# Fitting a minibinder to a strand edge of a heme NO-binding domain

How can a small protein grip a surface that mixes exposed backbone, hydrophobic side chains and charges? Every polar group that gives up water needs a new partner. That was the problem posed by our target, a heme NO-binding domain-containing protein from Bacteroidota, at a site where a strand edge lay beside helices.

The target sequence: MYGIINKAIEGLVTENFGSEKWDQIKVQSGIKEDRFLSNDHYEDATTYQLIGAASHVLGISQNEILLAFGKYWILNTGHQHYGTLMHAGGTSLKEFLLNLPNFHSRVMLIYPSITPPDFKVFTITDKELHLYYYSTRPGLTYFAEGLIVGLAESFQETIAVVLLQQRVGERDPDIFKISWV

The starting minibinder: MSARERYLERLAAFLRRAVANNGRVYFPKPKGKKKARLLLELIREPDGSARVVAIFNGRRFTAPVPAGADPDEAIERQVDRGIRLLRRWLDAN

Here is the predicted structure of the unmutated complex.
């Protein structure tokens, strides 16, 4: 993964729990890096070790850490880099999500990767969407939920999210039901 | 009945449906000062028991559901709690 991802984990921890907790997490993780450079490539294992260590040190499940991280990623990186693009694609979360597969450049801004995830979005009713999340990386279901939650907060909307299907194999999607009041 | 109370009734019905279907409900952080965050979730255990968890502004409330029991009463209780906490927050903010 790119170092900007690992730096965002550092940012999440330091802003919400303080630099002392971040120092404990680095020690617990066993990583060698003193700092992360945004454009450098790091092994995926480094990111997973950081998540596991954060879970251990903070006493929060890995799934809750991933969810918080996905939300932080949107609200920090997204606010700075795609705020104008968000509103150009629609004025609501529903419009944004329905247009997301058609705006590949916006997927790349939200998730800059050599192999970005694929999204498919289906209208079920005026108050319900299904979002399919395809990724080459395992274990990111709750990170993807965090991205959805971060987007909902950006649009100031209350949503319910139901995980209809969790990925099993590499070709399987996570499927989220997203509904409104 | 006021427009706020009509919204809170629709919200309560929405929360019950979402939680009964293992959904998680997310409220946005208000821009500026204070946040009203309500998370509601039904968690099923391998032994057939369950619990309904409400988290309001970081405070956790748990209603247990014994194995074989219908979770509807616990869902109703936690939804009612969430709505009461949200109403008080709206009145104060």
């Amino acid at each position: 993964m790119y170092g900007i991802i690992n730096k965002a984990i550092e940012g999440l921890v330091t802003e919400n729990f303080g630099s002392e907790k971040w120092d404990q997490i680095k020690v617990q993780s066993g990583i060698k890096e003193d700092r992360f450079l945004s454009n450098d490539h790091y092994e995926d294992a480094t990111t997973y070790q950081l998540i596991g260590a954060a879970s251990h040190v903070l006493g929060i499940s890995q799934n809750e850490i991933l969810l918080a991280f996905g939300k932080y990623w949107i609200l920090n990186t997204g606010h700075q880099h795609y705020g104008t693009l968000m509103h150009a694609g629609g004025t609501s979360l529903k419009e944004f999500l329905l247009n997301l597969p058609n705006f590949h450049s916006r997927v790349m801004l939200i998730y800059p990767s050599i192999t970005p995830p694929d999204f498919k979005v289906f209208t079920i009713t005026d108050k319900e969407l299904h979002l399919y999340y395809y990724s080459t990386r395992p274990g990111l279901t709750y990170f993807a939920e965090g991205l959805i939650v971060g987007l909902a907060e950006s649009f100031q909307e209350t949503i319910a999210v139901v995980l209809l299907q969790q990925r099993v194999g590499e070709r399987d999607p996570d499927i989220f039901k997203i509904s409104w009041v | 009945m006021s427009a706020r109370e009509r919204y809170l009734e629709r919200l309560a019905a929405f929360l019950r449906r979402a939680v009964a279907n293992n959904g998680r409900v997310y409220f946005p952080k208000p821009k500026g000062k204070k946040k009203a965050r309500l998370l509601l979730e039904l968690i099923r255990e391998p032994d057939g028991s369950a619990r309904v968890v409400a988290i309001f502004n970081g405070r956790r409330f748990t209603a247990p559901v014994p194995a074989g029991a219908d979770p509807d009463e616990a869902i109703e209780r936690q939804v009612d709690r969430g709505i009461r906490l949200l109403r008080r927050w709206l009145d104060a903010n």

Nothing was measured in a lab: a model computed the structures and judged each mutation's effect.

At the start, the binder's first strand paired with the backbone of target Ile159 and Val161, while its first helix lay against the end of the target chain. A script chose the mutations, and each variant was compared with the baseline, the best design up to that point.

## 1. Y26Q

We began in the binder's first strand with Y26Q. Tyr26 had touched target Leu67, Glu145, Val149 and Val161, hydrogen-bonded to Glu145, and paired its backbone with Ile159. The mutation was predicted to be strongly deleterious, and the model could not place the binder reliably. Glutamine can still form hydrogen bonds, so the likely loss was the ring's broad packing surface.

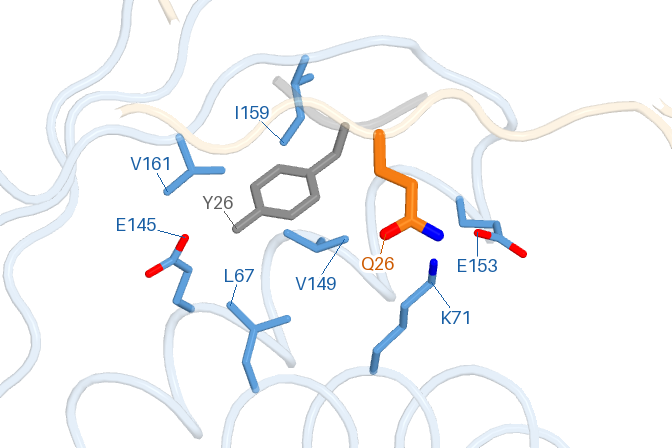
Y26Q, with the old side chain gray, the new one orange, and target residues including Leu67, Glu145 and Val149 blue. These views use one predicted model apiece and draw its polar contacts as dashes; a bond that most other predictions lack is treated as absent in the text.

## 2. F14D

Phe14, on the binder's first helix, had rested on target Ile159, Ala160, Ser179, Trp180 and Val181. With F14D, the design became a poorer predicted binder and had no dependable docked position. Aspartate is short and costly to strip of water, which probably made it a bad match for this largely nonpolar patch.

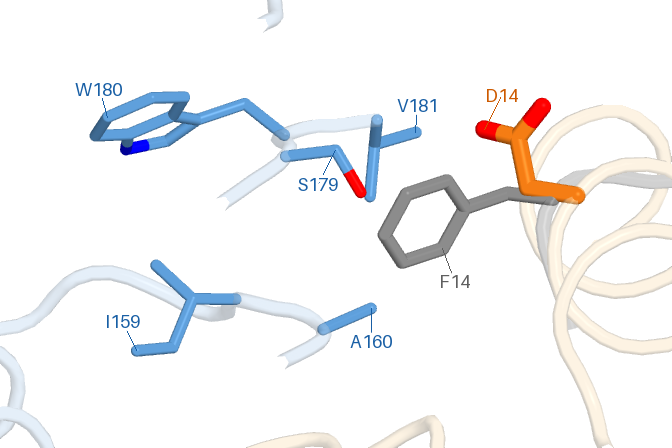
F14D laid onto the earlier design's pose, near target Ile159, Ala160, Trp180 and Val181.

## 3. A18L

A turn along that helix, A18L enlarged an alanine that had only grazed target Ala160. By the model, this variant was far less likely to bind. Its placement was uncertain, so we could only guess that branched leucine fitted awkwardly against the target's strands.

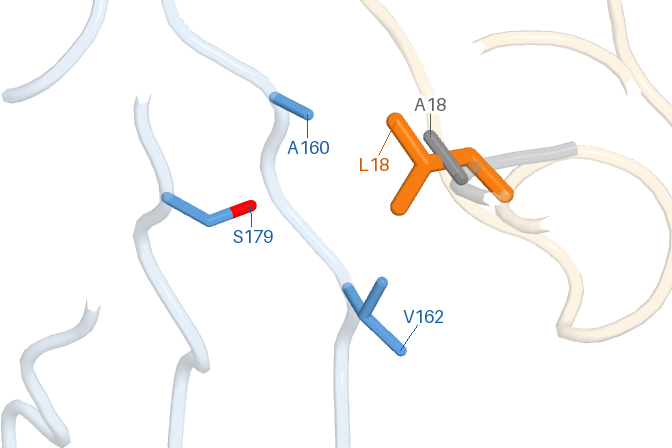
A18L beside target Ala160, Val162 and Ser179.

## 4. Y7I

Y7I put isoleucine early in the binder's first helix, where Tyr7 had leaned on target Val181. The change was predicted to be deleterious, leaving no trustworthy contacts to inspect. Isoleucine may have lacked the ring's reach, although it too is hydrophobic.

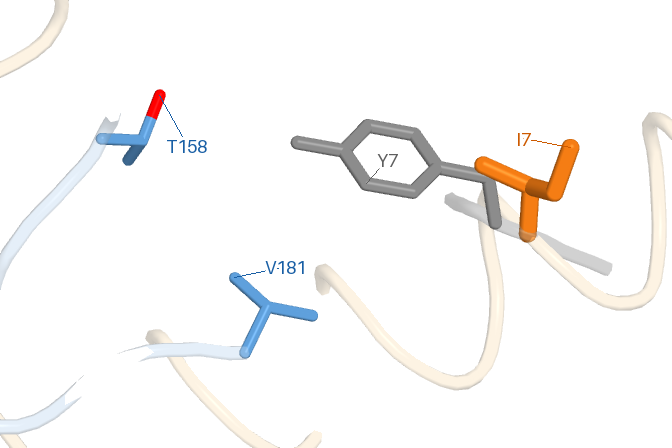
Y7I with target Thr158 and Val181.

## 5. V25Y

Back on the binder's first strand, V25Y replaced a valine that had sat against target Ala160. The result was a much poorer predicted binder with no well-defined complex. Paired strands hold side chains close to their neighbours, and tyrosine may have been too large for the space.

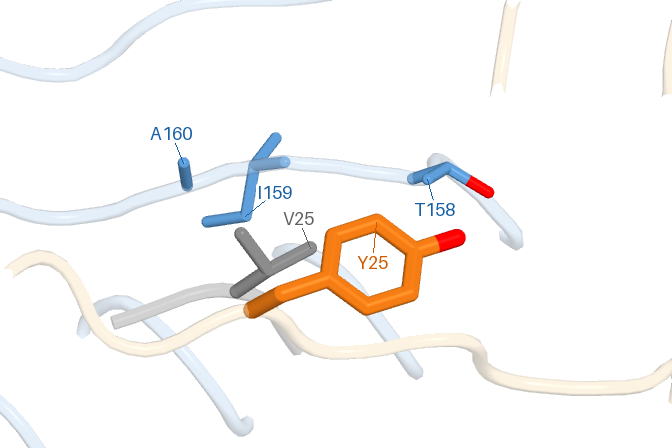
V25Y alongside target Thr158, Ile159 and Ala160.

## 6. R24W

Binder Arg24, on the same strand, had formed a salt bridge with target Glu64 and a backbone hydrogen bond with Val161. R24W was predicted to be strongly deleterious, and the docking became uncertain. Tryptophan retains the backbone groups, so lost charge or added bulk was the likelier cause.

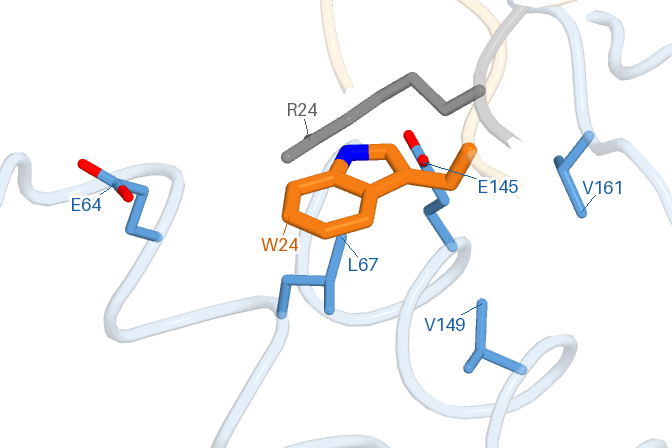
R24W among target Glu64, Leu67, Glu145 and Val161.

## 7. Y26M

Y26M set a flexible, nonpolar chain where the binder's tyrosine had met target Leu67, Glu145, Val149 and Val161. The model judged this variant less likely to bind and gave no reliable arrangement. The setback was smaller than with glutamine, suggesting that methionine replaced some of the ring's packing.

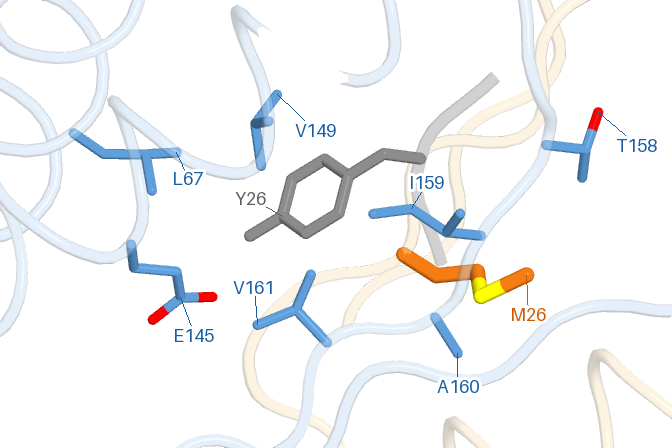
Y26M near target Leu67, Glu145, Val149 and Val161.

## 8. V25M

V25M lengthened the binder side chain lying against target Ala160. Predicted binding was far poorer, with no clear placement. Even a flexible replacement fared badly, perhaps because valine's compact, beta-branched shape both fitted the space and favored a strand.

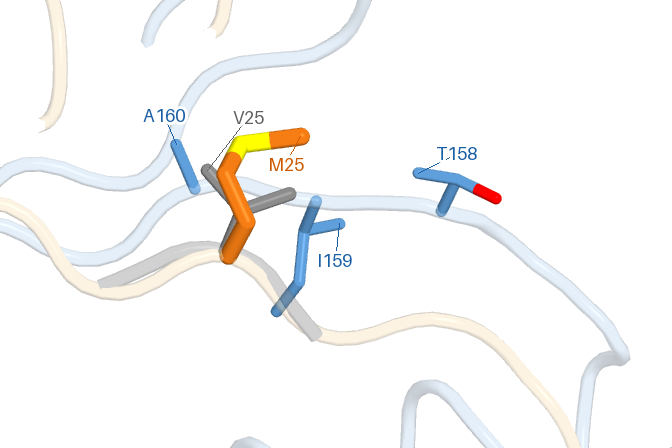
V25M beside target Thr158, Ile159 and Ala160.

## 9. R10Y

On the binder's first helix, R10Y exchanged an arginine that had touched target Val181 for a tyrosine. This was predicted to be deleterious. No dependable structure emerged, and the original contact alone did not explain the result.

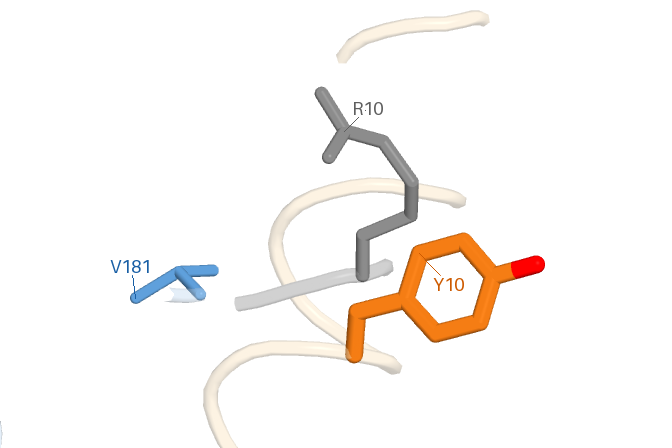
R10Y next to target Val181.

## 10. R24F

R24F placed a plain aromatic ring where binder Arg24 had paired with target Glu64. The variant was much less likely to bind, by the model, and its position was unresolved. As with tryptophan, a rigid, uncharged ring seemed ill suited to this acidic neighbourhood.

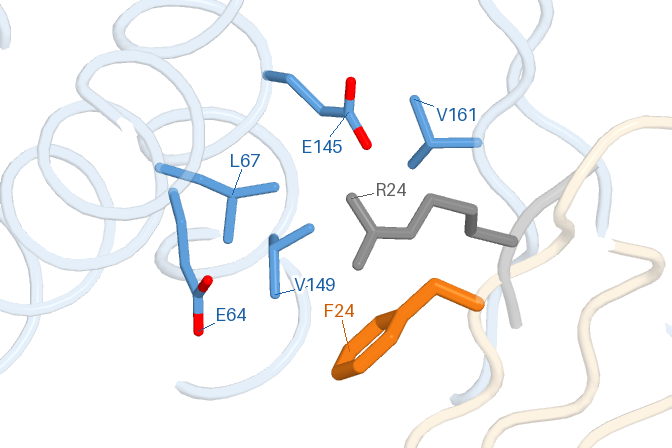
R24F with target Glu64, Leu67, Glu145 and Val161.

## 11. V25F

With V25F, phenylalanine took the place of the binder valine touching target Ala160. It gave a poorer predicted binder, again without a convincing complex. The penalty was milder than for tyrosine or methionine, so size could not explain the order, although every larger residue tried fell short of valine.

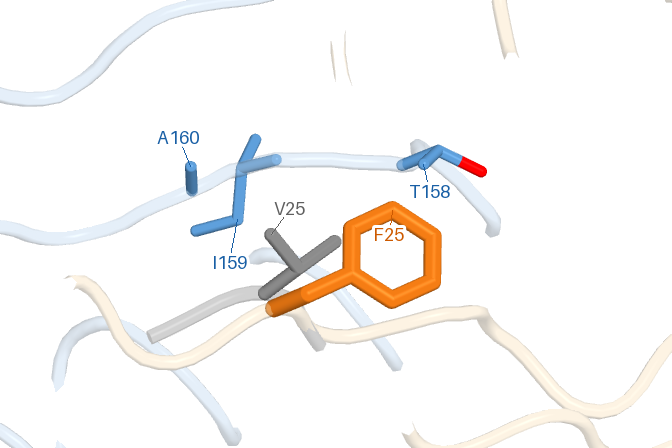
V25F near target Thr158, Ile159 and Ala160.

## 12. R24M

R24M kept a long, flexible side chain on the binder's strand while removing the charge that had met target Glu64. The mutation was predicted to be deleterious, though less so than the aromatic replacements. Its contacts were uncertain, but the comparison suggested that both arginine's shape and its charge mattered.

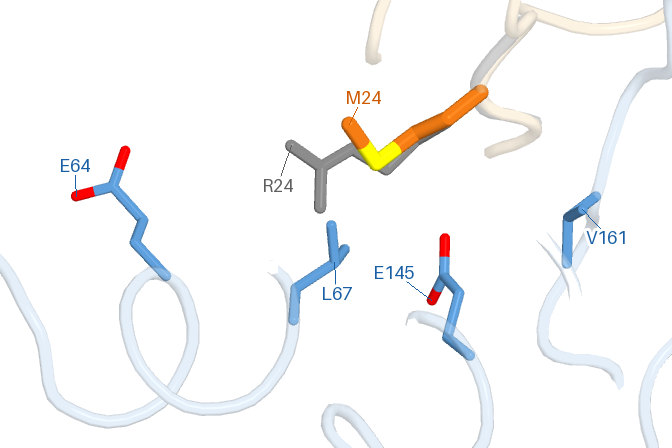
R24M among target Glu64, Leu67, Glu145 and Val161.

## 13. A18E

The baseline was still the starting design when A18E introduced an acid at the binder helix position that had brushed target Ala160. This variant was a far better predicted binder and became the baseline.

Glu18 lay against target Ala160, formed a salt bridge with Lys177 and hydrogen-bonded to Ser179. Since leucine had done badly here, the gain probably came from offering these polar neighbours a carboxylate rather than from simply filling space.

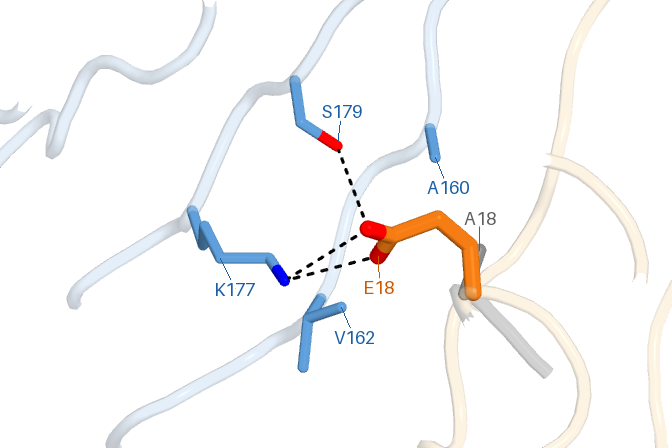
A18E with target Ala160, Val162, Lys177 and Ser179.

## 14. E9R

With Glu18 in place, E9R reversed a charge on the binder's first helix, at a residue with no persistent target contact. The prediction was neutral, and the mutation was not kept. Arg9 found no lasting partner on the target either, which likely explained the indifference.

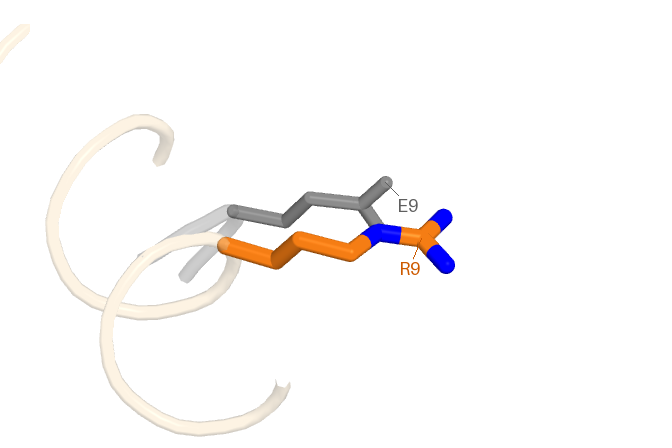
E9R, with no target residue close enough to be drawn.

## 15. K29M

K29M altered the binder's first strand, where Lys29 had made a backbone hydrogen bond to target Gln156. It was predicted to be beneficial and was carried forward with A18E.

Met29 rested on target Thr158, and the binder shifted. Its Glu18, Asn22 and Val25 gained contact with target Val162, while its Tyr7, Phe14 and Glu18 let go of target Val181, Trp180 and Ala160, respectively. Methionine may have suited threonine's methyl group, but the benefit could also have come from the wider rearrangement.

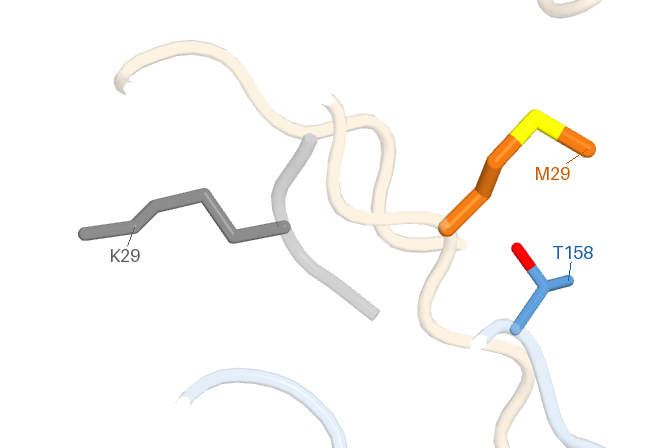
K29M near target Thr158, with the old binder laid onto the new pose.

## 16. R24P

In this baseline, binder Arg24 lay against target Tyr142 and formed its salt bridge with Glu145. R24P made binding far less likely, by the model, and no reliable placement remained. Proline lacks both the charge and a backbone amide hydrogen, and its constrained ring may also have distorted the strand. Arginine stayed.

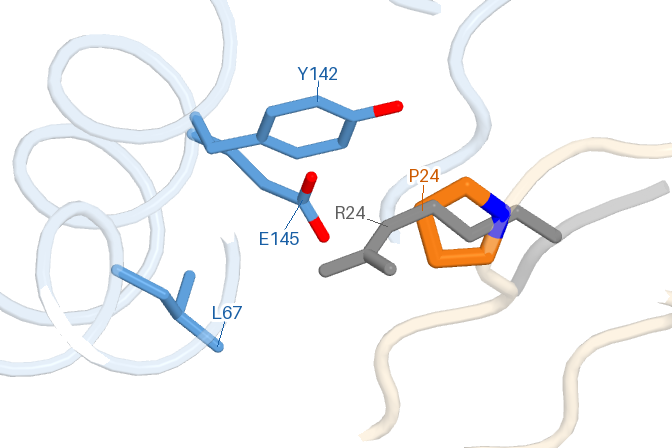
R24P laid onto the earlier design's pose, near target Leu67, Tyr142 and Glu145.

## 17. P28V

Farther along the binder's strand, Pro28 had touched target Val149 and Ile159 and paired with the backbone of Ile159. P28V produced a better predicted binder and joined the baseline.

Val28 kept that backbone bond and nestled against target Val149 and Glu153. Binder Tyr7 and Phe27 picked up contact with target Val181, while Phe27 left target Ile159 and Ala160, and binder Lys35 lost a salt bridge to target Glu153. Valine plausibly allowed a more regular strand while preserving a small hydrophobic contact.

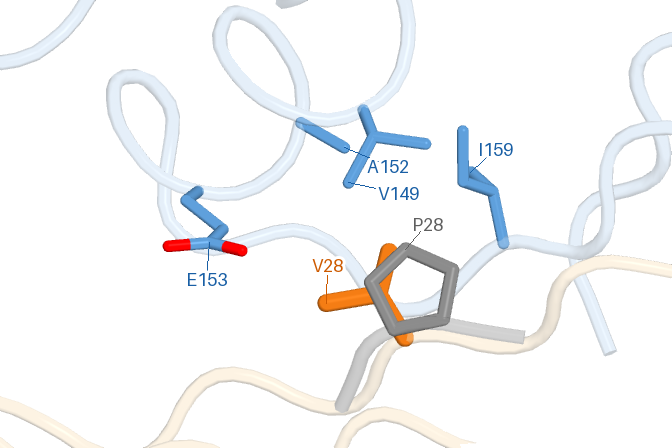
P28V among target Val149, Ala152, Glu153 and Ile159.

## 18. E18A

E18A restored alanine to the binder's helix, where Glu18 now touched target Val162 and paired with Lys177. The mutation was predicted to be neutral, so the baseline kept glutamate.

Ala18 only skimmed target Val162, and binder Phe14 gained contact with that residue. Why would a once valuable glutamate become dispensable? Perhaps the shifted interface, with Met29 and Val28, had enough support elsewhere.

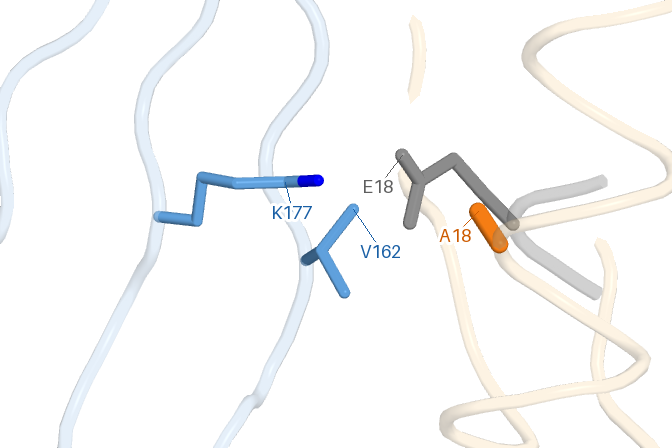
E18A beside target Val162 and Lys177.

## What the target wanted

The best design carried A18E, P28V and K29M. It was a far better predicted binder than the start, with a confidently modelled interface.

Its sequence: MSARERYLERLAAFLRREVANNGRVYFVMPKGKKKARLLLELIREPDGSARVVAIFNGRRFTAPVPAGADPDEAIERQVDRGIRLLRRWLDAN

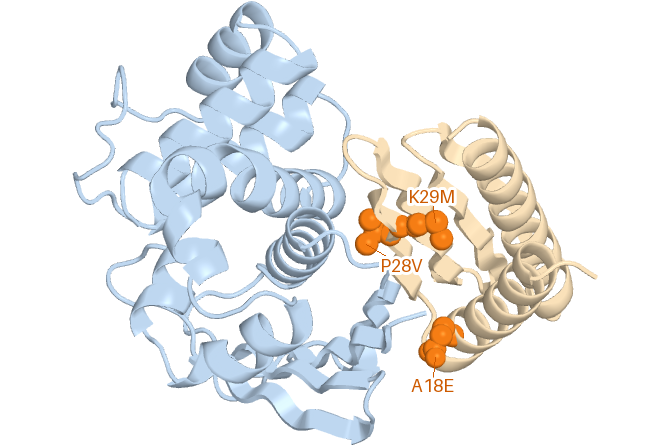
The whole final complex, with the target pale blue, the binder pale orange, and side chains that differ from the start as orange spheres.

The predictions favored a binder strand paired with the backbone of target Ile159 and Val161. Along it, they preferred arginine at 24 near the target's acids, compact valine at 25, and tyrosine at 26, which finally lay against target Leu67 and Val149 and hydrogen-bonded to Lys71. They also favored strand-forming valine at 28, facing target Val149, and methionine at 29, against target Thr158.

On the binder's helix, the model preferred to keep aromatic Tyr7 and Phe14 near target Val181, along with Arg10. Glutamate at 18, within reach of target Lys177, helped greatly in the starting design but mattered little after the strand had changed.

The changes to avoid, by these predictions, were uncharged residues at binder position 24, larger ones at 25, loss of the ring at 7 or 26, aspartate at 14, leucine at 18, and proline in the pairing strand.